# Editing an antibody against SdhE

The target was SdhE, an FAD assembly factor from Hyphomicrobiales. Its site was mostly helical, with hydrophobic side chains lying alongside charged ones.

Target sequence: MNDALIIRKKQLLYRANHRGIKEMDIIIGGYADAFIMDMPVDVLDEFEKIMSELDRDLLTWFVGEVEVPAHIKSPLFDTILQHTIDRQKNK

Starting antibody Fv: VH: QITLKESGPTLVKPTQTLTLTCTFSGFKFQLPFGYISWIRQPPGKALEWLASINADDEKHYNPSLKSRLTVTKDTSKNQVVLTMTNMDPVDTATYYCARLLVTGFDYWGQGTLVTVSS VL: DIQMTQSPSSLSTSVGDRVTITCRASQDIDDDLAWYQQKPGKAPKLLIYDATSLQSGVASRFSGSGSGTDFTFTISSLQPEDVATYFCQQNYSNPLTFGQGTKLEIK

Predicted starting complex, target first:
């Protein structure tokens, strides 16, 4: 893994864990903590796209209050949600 | 479009068991940090948290009332049920259900007044 | 249990005035404090979370400050519709506890 990719992953890990609401620290930060170092670049690009949305919008999508918009709807979005659901059950 | 609504009896005699149902809609009850909670408010007094339950059946009770409280859920009906035993006139209050996220109680039902009187 | 002590217990002031309400926790609760407004006959409404953050859809004249044990809620310019009781609530540990409330009235 080259130095530029390592730097990018660390920067995104920091952003993932410094959200505007604590729920997004749990969802986005929790997923990044577990997986960001193993993400290939195309997955990392998609993760950055998702985490760049407003935290209040992300919350409404993850809790199912609002339909996930087409540009965010993805297997990765579903995987992030399921990881959060499964994390509680593994405790 | 998120709604929560409390239902159950409005008059209960001392020593009877109170059963209240919270019916909610407009969100998916599936995240571990999301709870449906019961809070009561005696007339003119402070709010008192009673119990919380999440989708994984994790339950938390106010320790001062724990022996009298049971909270259960039916996820297929979007319902959470509170049972409180051995009711007393001091338990006269408005009972609310509310959604608890990490940030706080962001959506509340309208509440139901329960009077405990002989 | 974490006790939440509000002051004043009641306040009467004029439209346009600045309103300040304080809340003190019996132990350090970091920023895990919320403020609610409750109008007569209605359920509480969340205004401020994490001590300083404005809930979506809440007017910008409402604000919060503080951390640790001492917290302040402010209405920058009182409006007629702000007549209500205001509560703080700690979200740090169970049992979740509320302040006794501050009843706000207009002269």
């Amino acid at each position: 893994m080259n130095d530029a990719l390592i730097i990018r992953k660390k920067q995104l890990l920091y952003r993932a864990n410094h959200r505007g609401i604590k729920e997004m620290d749990i969802i986005i930060g929790g997923y990044a903590d577990a997986f960001i170092m193993d993400m290939p670049v195309d997955v990392l690009d998609e993760f950055e796209k998702i985490m760049s949305e407003l935290d209040r919008d992300l919350l409404t999508w993850f809790v199912g209050e609002v339909e996930v918009p087409a540009h965010i709807k993805s297997p990765l979005f579903d995987t992030i949600l399921q990881h959060t659901i499964d994390r509680q059950k593994n405790k | 479009q998120i709604t929560l609504k409390e239902s159950g009896p409005t008059l209960v005699k001392p020593t009877q068991t109170l059963t209240l149902t919270c019916t909610f809609s407009g969100f998916k009850f599936q995240l571990p940090f999301g709870y449906i909670s019961w809070i009561r408010q005696p007339p003119g007094k402070a709010l008192e948290w009673l119990a919380s339950i999440n989708a994984d059946d994790e339950k938390h009770y106010n320790p001062s009332l724990k022996s009298r409280l049971t909270v259960t859920k039916d996820t297929s009906k979007n319902q959470v049920v509170l049972t409180m035993t051995n009711m007393d006139p001091v338990d006269t209050a408005t009972y609310y259900c509310a959604r608890l996220l990490v940030t706080g109680f962001d959506y509340w039902g309208q509440g139901t007044l329960v009077t405990v009187s002989s | 249990d974490i006790q939440m002590t509000q002051s004043p217990s009641s306040l009467s002031t004029s439209v346009g005035d600045r309103v300040t309400i304080t809340c003190r926790a019996s132990q350090d609760i970091d920023d895990d404090l919320a403020w609610y407004q409750q109008k007569p006959g209605k359920a509480p409404k969340l205004l401020i979370y994490d001590a300083t953050s404005l809930q979506s859809g809440v007017a910008s004249r409402f604000s919060g400050s503080g951390s640790g044990t001492d917290f302040t809620f402010t209405i920058s310019s009182l409006q007629p519709e702000d007549v209500a009781t205001y509560f703080c609530q700690q979200n740090y540990s169970n049992p979740l506890t509320f302040g006794q409330g501050t009843k706000l009235e207009i002269k």

Antibody residues carry the label HC (heavy chain) or LC (light chain), and unlabelled residues belong to the target. Numbering is sequential along each chain. Every structure and outcome here was computed, with no experimental affinity data behind it.

At the start, the CDR-H1 loop lay against target residues including Val63, Leu81, Thr84 and Ile85. CDR-H3 hydrogen-bonded to Glu23, and LC aspartates paired with Lys22. Each trial edited the best design so far, called the working design.

## Trial 1: HC Leu31Thr

The predicted affinity of HC Leu31Thr came out far behind the starting design's. This CDR-H1 leucine had nestled against Val63, Leu81 and Thr84, and with threonine the antibody could not be placed reliably. The shorter, more polar side chain probably filled that largely hydrophobic patch poorly.

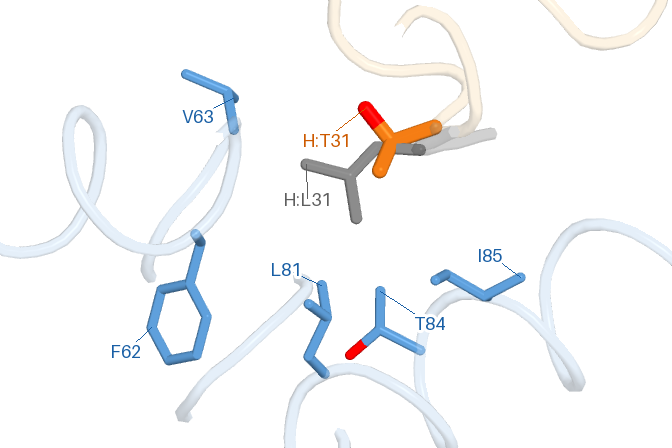
HC Leu31Thr near Val63, Leu81 and Thr84, with the old side chain gray, the new one orange and target residues blue. Here and below, any dashes link polar atoms that lie close in one sampled model; the discussion ignores those that don't recur across predictions.

## Trial 2: HC Gly26Phe/Asn54Tyr/Asp56Ser

Our model estimated that HC Gly26Phe/Asn54Tyr/Asp56Ser sharply diminished binding. HC Gly26 had grazed Gly64 and Glu65. In CDR-H2, HC Asp56 had rested against Lys89, while HC Asn54 had no steady contact. The variant gave no dependable complex, and the loss could not be traced to one edit.

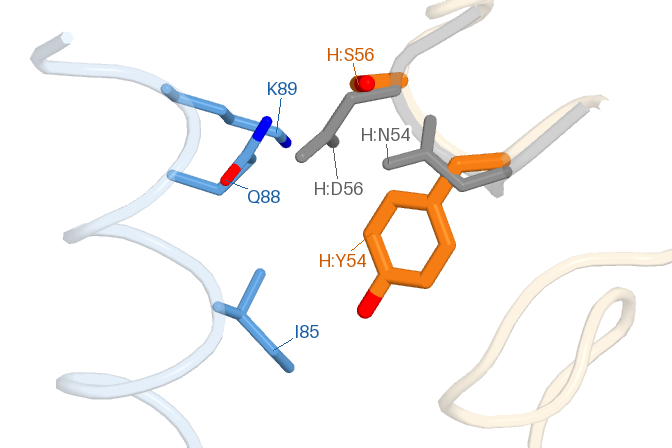
HC Asn54Tyr/Asp56Ser, overlaid on the earlier pose near Ile85, Gln88 and Lys89.

## Trial 3: HC Gln30Arg

HC Gln30Arg looked like a better predicted binder and became the working design. The CDR-H1 glutamine had leaned on Ile85. Arginine kept that contact, reached Leu81 and hydrogen-bonded to the backbone of Trp61 and Phe62. Its shape likely suited the spot, since a long stem can cross hydrophobic surface while the tip donates hydrogen bonds to carbonyls.

Elsewhere, HC Arg99 gained a salt bridge to Glu65, while HC Asp56 let go of Lys89 and LC Ser56 of target Arg56.

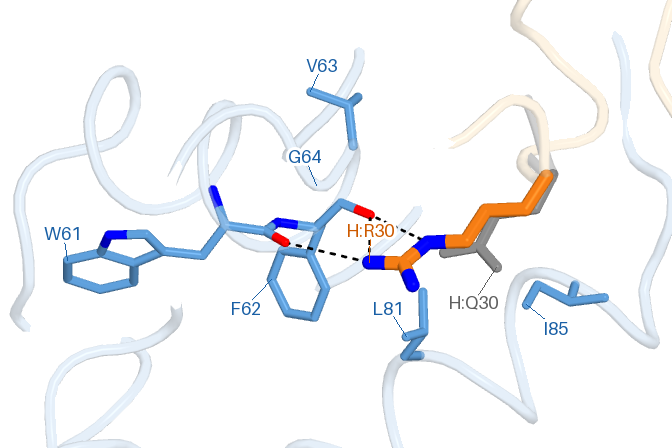
HC Gln30Arg beside Trp61, Phe62, Leu81 and Ile85.

## Trial 4: HC Phe27Leu

HC Phe27Leu was predicted to bind far more loosely than the working design. Phenylalanine had only brushed Val63, Gly64 and Glu65, and leucine still brushed Val63 and Gly64. HC Arg99 lost its bridge to Glu65, although HC Tyr107 gained a hydrogen bond there and HC Asp56 regained Lys89. With so little direct contact, the ring may have mattered by bracing the antibody's loops.

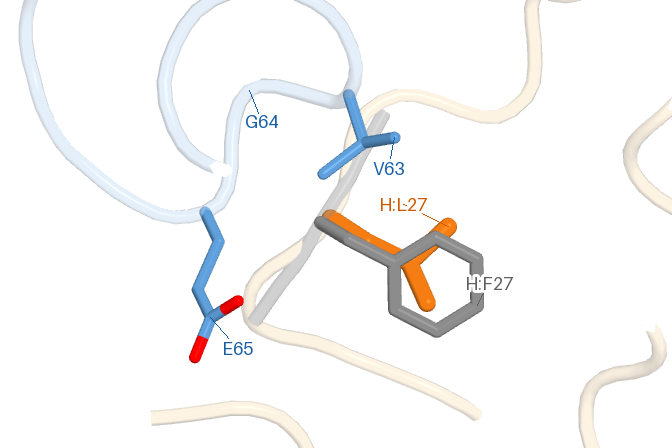
HC Phe27Leu beside Val63, Gly64 and Glu65.

## Trial 5: HC Thr103Ser and LC Asp30Ser/Asn94Tyr

The computed effect of HC Thr103Ser with LC Asp30Ser/Asn94Tyr on binding was positive, and all three edits were carried forward. In CDR-H3, serine kept threonine's backbone and side-chain hydrogen bonds to Glu23 but no longer packed against it. Neither LC position touched the target steadily, before or after, and LC Tyr49 and LC Gln55 lost contact with target Arg56. These contacts did not explain the gain, and no edit could be singled out.

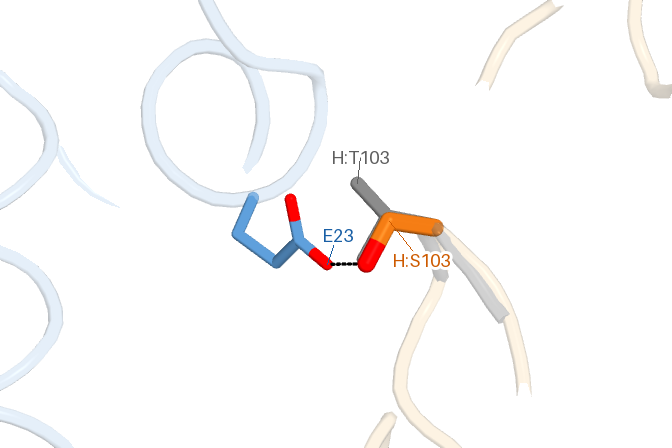
HC Thr103Ser next to Glu23.

## Trial 6: HC Phe27Asn/Phe33Arg and LC Gln55Trp

What HC Phe27Asn/Phe33Arg with LC Gln55Trp did to predicted binding was reduce it greatly. HC Phe27 had sat against Val63 and HC Phe33 against Glu23, Ile26 and Ile27, while LC Gln55 had no stable partner. No trustworthy pose emerged. Placing a charge beside the isoleucines may have hurt, but so may either of the other edits.

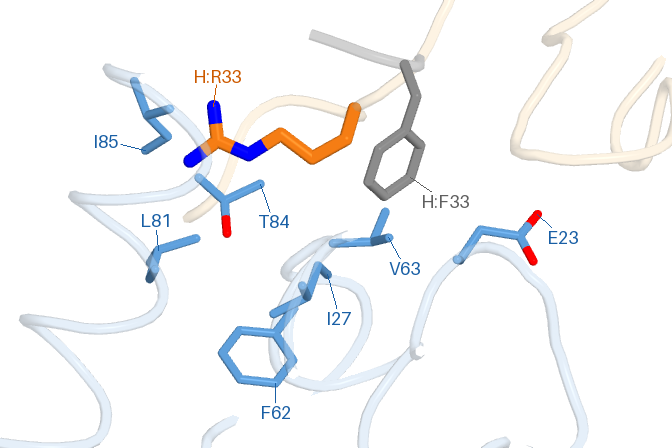
HC Phe33Arg, overlaid on the earlier pose near Glu23, Ile27 and Phe62.

## Trial 7: HC Leu101Ser

Set against the working design, the modelled affinity of HC Leu101Ser came out far behind. This CDR-H3 leucine had lain against Leu59, and with serine the binding arrangement became uncertain. So small a side chain plausibly left a gap between the loop and the target.

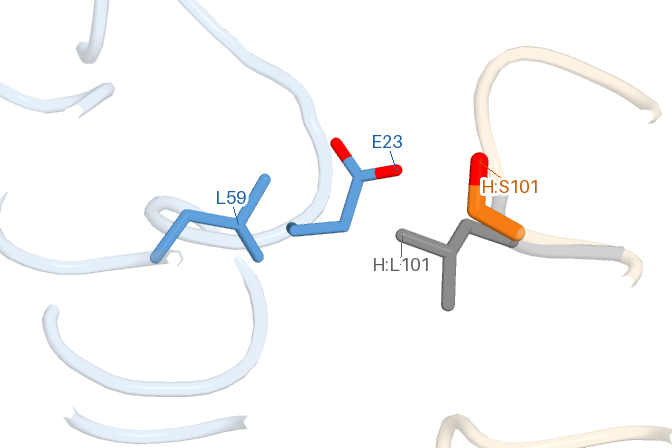
HC Leu101Ser, superimposed on the earlier pose beside Glu23 and Leu59.

## Trial 8: HC Gly26Asp/Arg99Ile and LC Asp50Glu

Our model estimated that HC Gly26Asp/Arg99Ile with LC Asp50Glu severely weakened binding. Beforehand, salt bridges had joined HC Arg99 to Glu65 and LC Asp50 to Lys22, and HC Gly26 had skimmed Gly64 and Glu65. Afterwards there was no reliable complex to inspect. Removing a positive charge and adding a negative one near Glu65 could have been costly, though the edits were not tested separately.

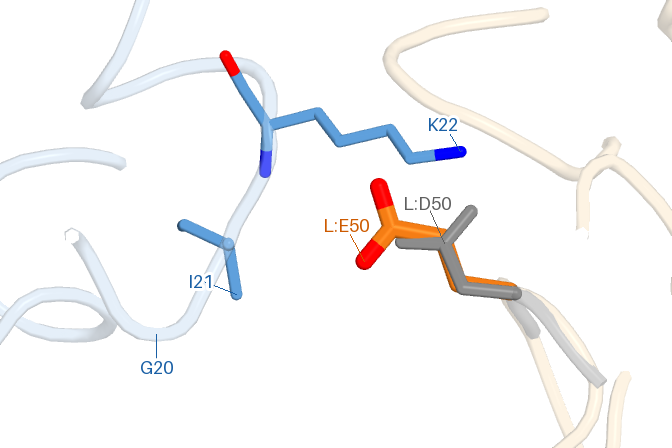
LC Asp50Glu, overlaid on the earlier pose near Gly20, Ile21 and Lys22.

## Trial 9: HC Arg30Gln/Ser103His and LC Tyr49Ile

HC Arg30Gln/Ser103His with LC Tyr49Ile looked like a worse predicted binder than the working design. Glutamine held on to Ile85 but gave up Leu81 and the hydrogen bonds to Trp61 and Phe62. Histidine preserved the bonds to Glu23 and added packing, while the LC framework edit removed a contact with Ile21. Either set of lost contacts might have contributed.

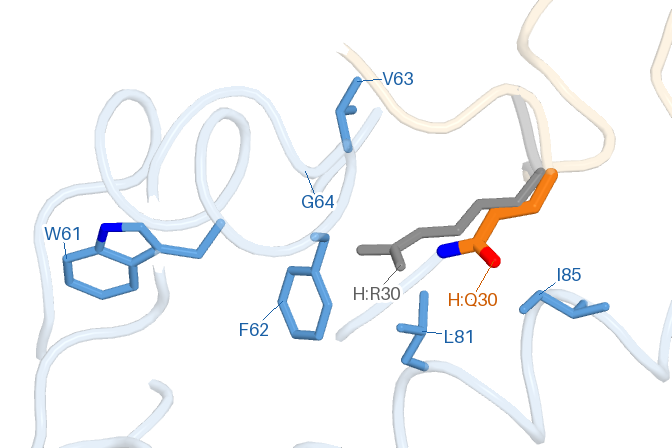
HC Arg30Gln near Trp61, Phe62, Leu81 and Ile85.

## Trial 10: HC Arg30Asn

HC Arg30Asn was predicted to bind more loosely than the working design. Asparagine touched Ile85 but reached neither Leu81 nor the backbone of Trp61 and Phe62, although HC Leu31 gained packing on Leu81. This single edit supported the idea that polarity was not enough here without arginine's reach.

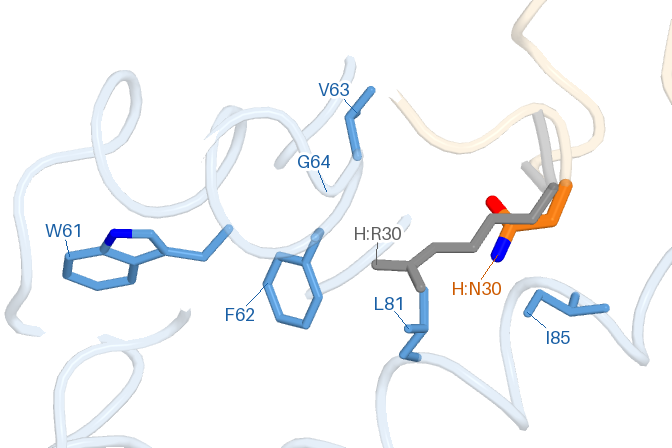
HC Arg30Asn with Trp61, Phe62, Leu81 and Ile85.

## Trial 11: HC Gly34Leu

The effect of HC Gly34Leu on modelled binding was positive, and the edit joined the working design. Glycine had made no steady contact, and leucine only grazed Val63. Meanwhile, HC Lys28 stopped packing against Gly64, and HC Leu101 against Leu59. The contacts offered little explanation. Replacing a flexible glycine may have steadied CDR-H1.

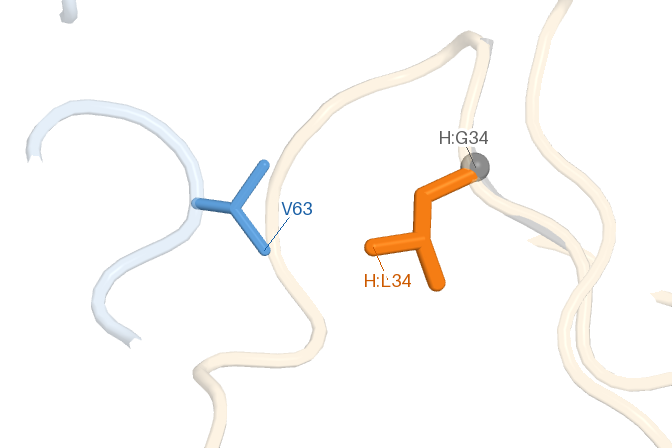
HC Gly34Leu beside Val63.

## Trial 12: HC Phe27Asn

What HC Phe27Asn did to expected binding was cut it sharply. Asparagine still met Val63, and new packing appeared between HC Leu34 and Val63 and between HC Leu101 and Glu23. Yet the bridge from HC Arg99 to Glu65 vanished, just as it had with HC Phe27Leu. A hydrophobic and a polar replacement had now fared alike, suggesting that the aromatic ring supported the geometry around that bridge.

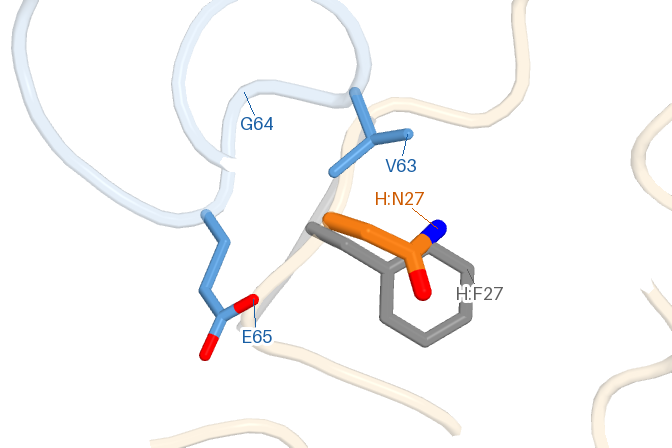
HC Phe27Asn near Val63, Gly64 and Glu65.

## Trial 13: HC Gly26Gln/Arg30Leu/Arg99Ile

The predicted affinity of HC Gly26Gln/Arg30Leu/Arg99Ile came out far behind the working design's. Glutamine, like glycine, merely brushed Gly64 and Glu65. Leucine retained only Ile85 from HC Arg30's contacts, isoleucine abandoned the Glu65 bridge, and HC Leu31 and HC Pro32 lost some packing. New interactions, including a salt bridge from HC Asp106 to target Arg56 and a hydrogen bond from HC Tyr107 to Glu65, apparently could not compensate.

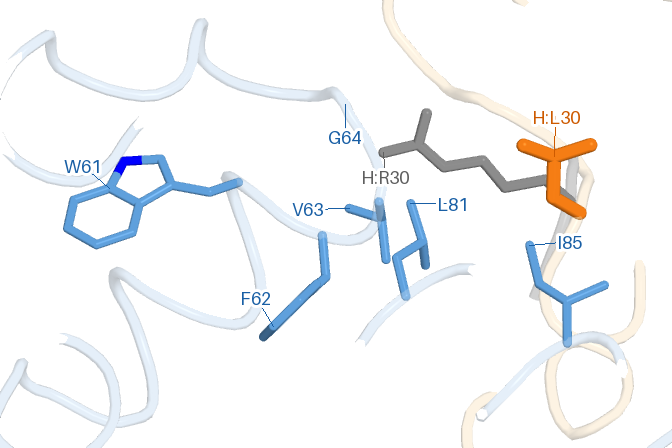
HC Arg30Leu beside Trp61, Phe62, Leu81 and Ile85.

## Trial 14: HC Gly26Tyr/Arg30Pro/Leu31His

Our model estimated that HC Gly26Tyr/Arg30Pro/Leu31His greatly diminished binding. HC Gly26 had made only glancing contact, but HC Arg30 had bonded to the target's backbone and HC Leu31 had nestled among Phe62, Val63, Leu81 and Thr84. The variant found no convincing placement. Proline cannot donate arginine's hydrogen bonds, histidine is more polar than leucine and tyrosine adds bulk, so any of them could have disturbed CDR-H1.

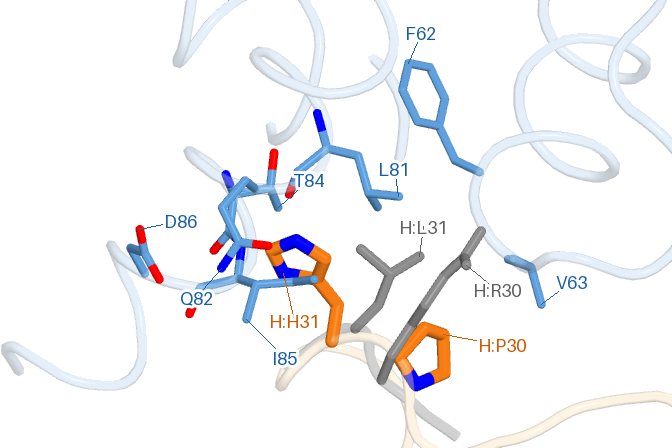
HC Arg30Pro/Leu31His, overlaid on the earlier pose near Phe62, Val63, Leu81, Thr84 and Ile85.

## Trial 15: HC Leu101Arg

HC Leu101Arg looked like neither a better nor a worse predicted binder, and it was not kept. Leucine had by then only skimmed Glu23 and Leu59. Arginine packed against Glu23 and formed a salt bridge with it, but HC Ser103 lost its hydrogen bonds to that glutamate and HC Pro32 slipped off Thr84. One way of holding Glu23 seemed to have replaced another.

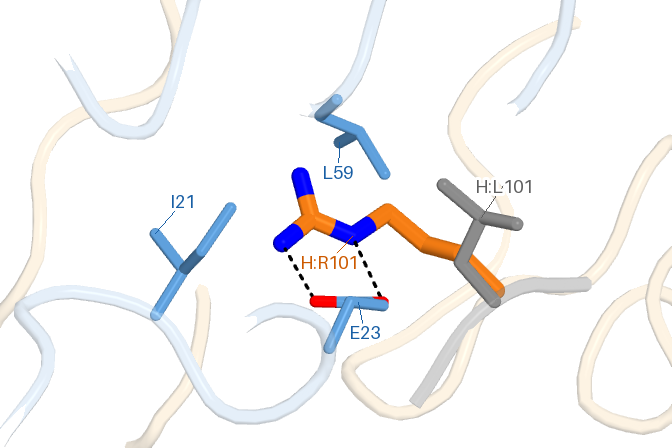
HC Leu101Arg near Ile21, Glu23 and Leu59.

## Trial 16: HC Leu101Asn

HC Leu101Asn was computed to be a looser binder than the working design. Asparagine grazed only Glu23, and both HC Val102 and HC Ser103 lost their hydrogen bonds to it, though HC Lys28 and HC Leu34 gained packing. Taken with serine and arginine, this suggested that side-chain length mattered more here than hydrophobicity alone.

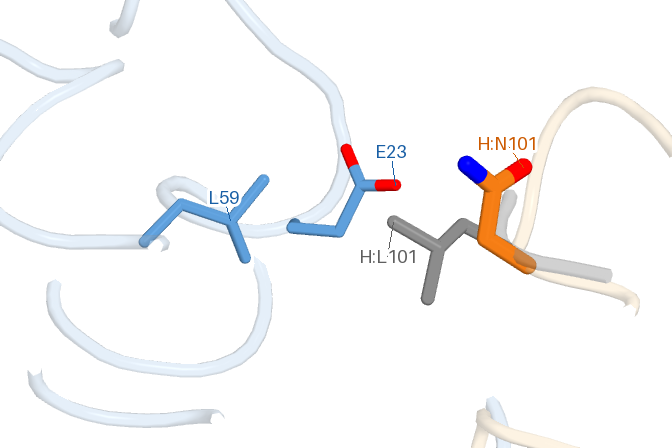
HC Leu101Asn beside Glu23 and Leu59.

## Trial 17: HC Pro32Phe

The predicted effect of HC Pro32Phe on binding was about neutral, so proline stayed. Phenylalanine kept proline's contacts with Thr84 and Gln88 and added Ile26 and Arg87, while HC Leu34 settled against Val63. The wider contact brought no clear benefit, perhaps because it came at the cost of proline's rigidity.

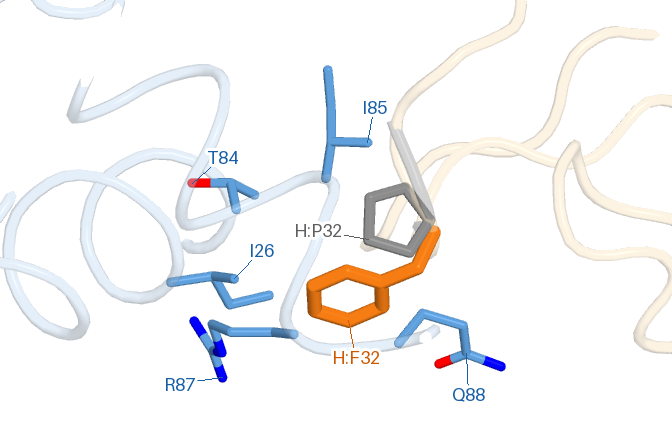
HC Pro32Phe among Ile26, Thr84, Arg87 and Gln88.

## The final design

The best design came from trial 11, combining HC Gln30Arg/Gly34Leu/Thr103Ser with LC Asp30Ser/Asn94Tyr. It was predicted to bind far better than the start, with a confidently modelled interface.

Final sequence: VH: QITLKESGPTLVKPTQTLTLTCTFSGFKFRLPFLYISWIRQPPGKALEWLASINADDEKHYNPSLKSRLTVTKDTSKNQVVLTMTNMDPVDTATYYCARLLVSGFDYWGQGTLVTVSS VL: DIQMTQSPSSLSTSVGDRVTITCRASQDISDDLAWYQQKPGKAPKLLIYDATSLQSGVASRFSGSGSGTDFTFTISSLQPEDVATYFCQQNYSYPLTFGQGTKLEIK

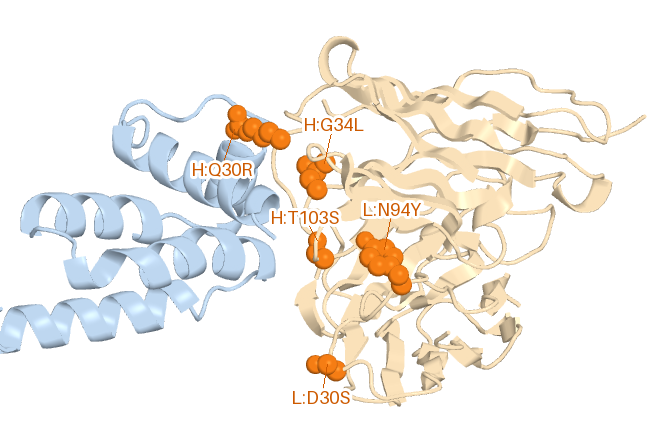
The final complex, with the target pale blue, the antibody pale orange and side chains that differ from the start as orange spheres.

## What this target wants from a binder

The predictions favored a CDR-H1 that covered the hydrophobic patch and bonded to the backbone beside it. That meant arginine at HC position 30 to reach Trp61 and Phe62, leucine at HC 31 for packing, and phenylalanine at HC 27, probably as a brace. Leucine beat glycine at HC 34, while HC 32 accepted proline or phenylalanine.

Around Glu23, they favored a longer side chain at HC 101, either leucine or arginine. With leucine there, HC Val102 and HC Ser103 supplied the hydrogen bonds. HC Arg99 paired with Glu65, LC Asp31, LC Asp32 and LC Asp50 surrounded Lys22, and HC Phe33 covered Ile26 and Ile27, although no trial isolated those contributions.

The predictions argued against shorter side chains at HC 30, small polar ones at HC 31 or HC 101, and loss of the ring at HC 27. Extra contacts alone did not ensure better predicted binding, particularly when a new one displaced those of its neighbors.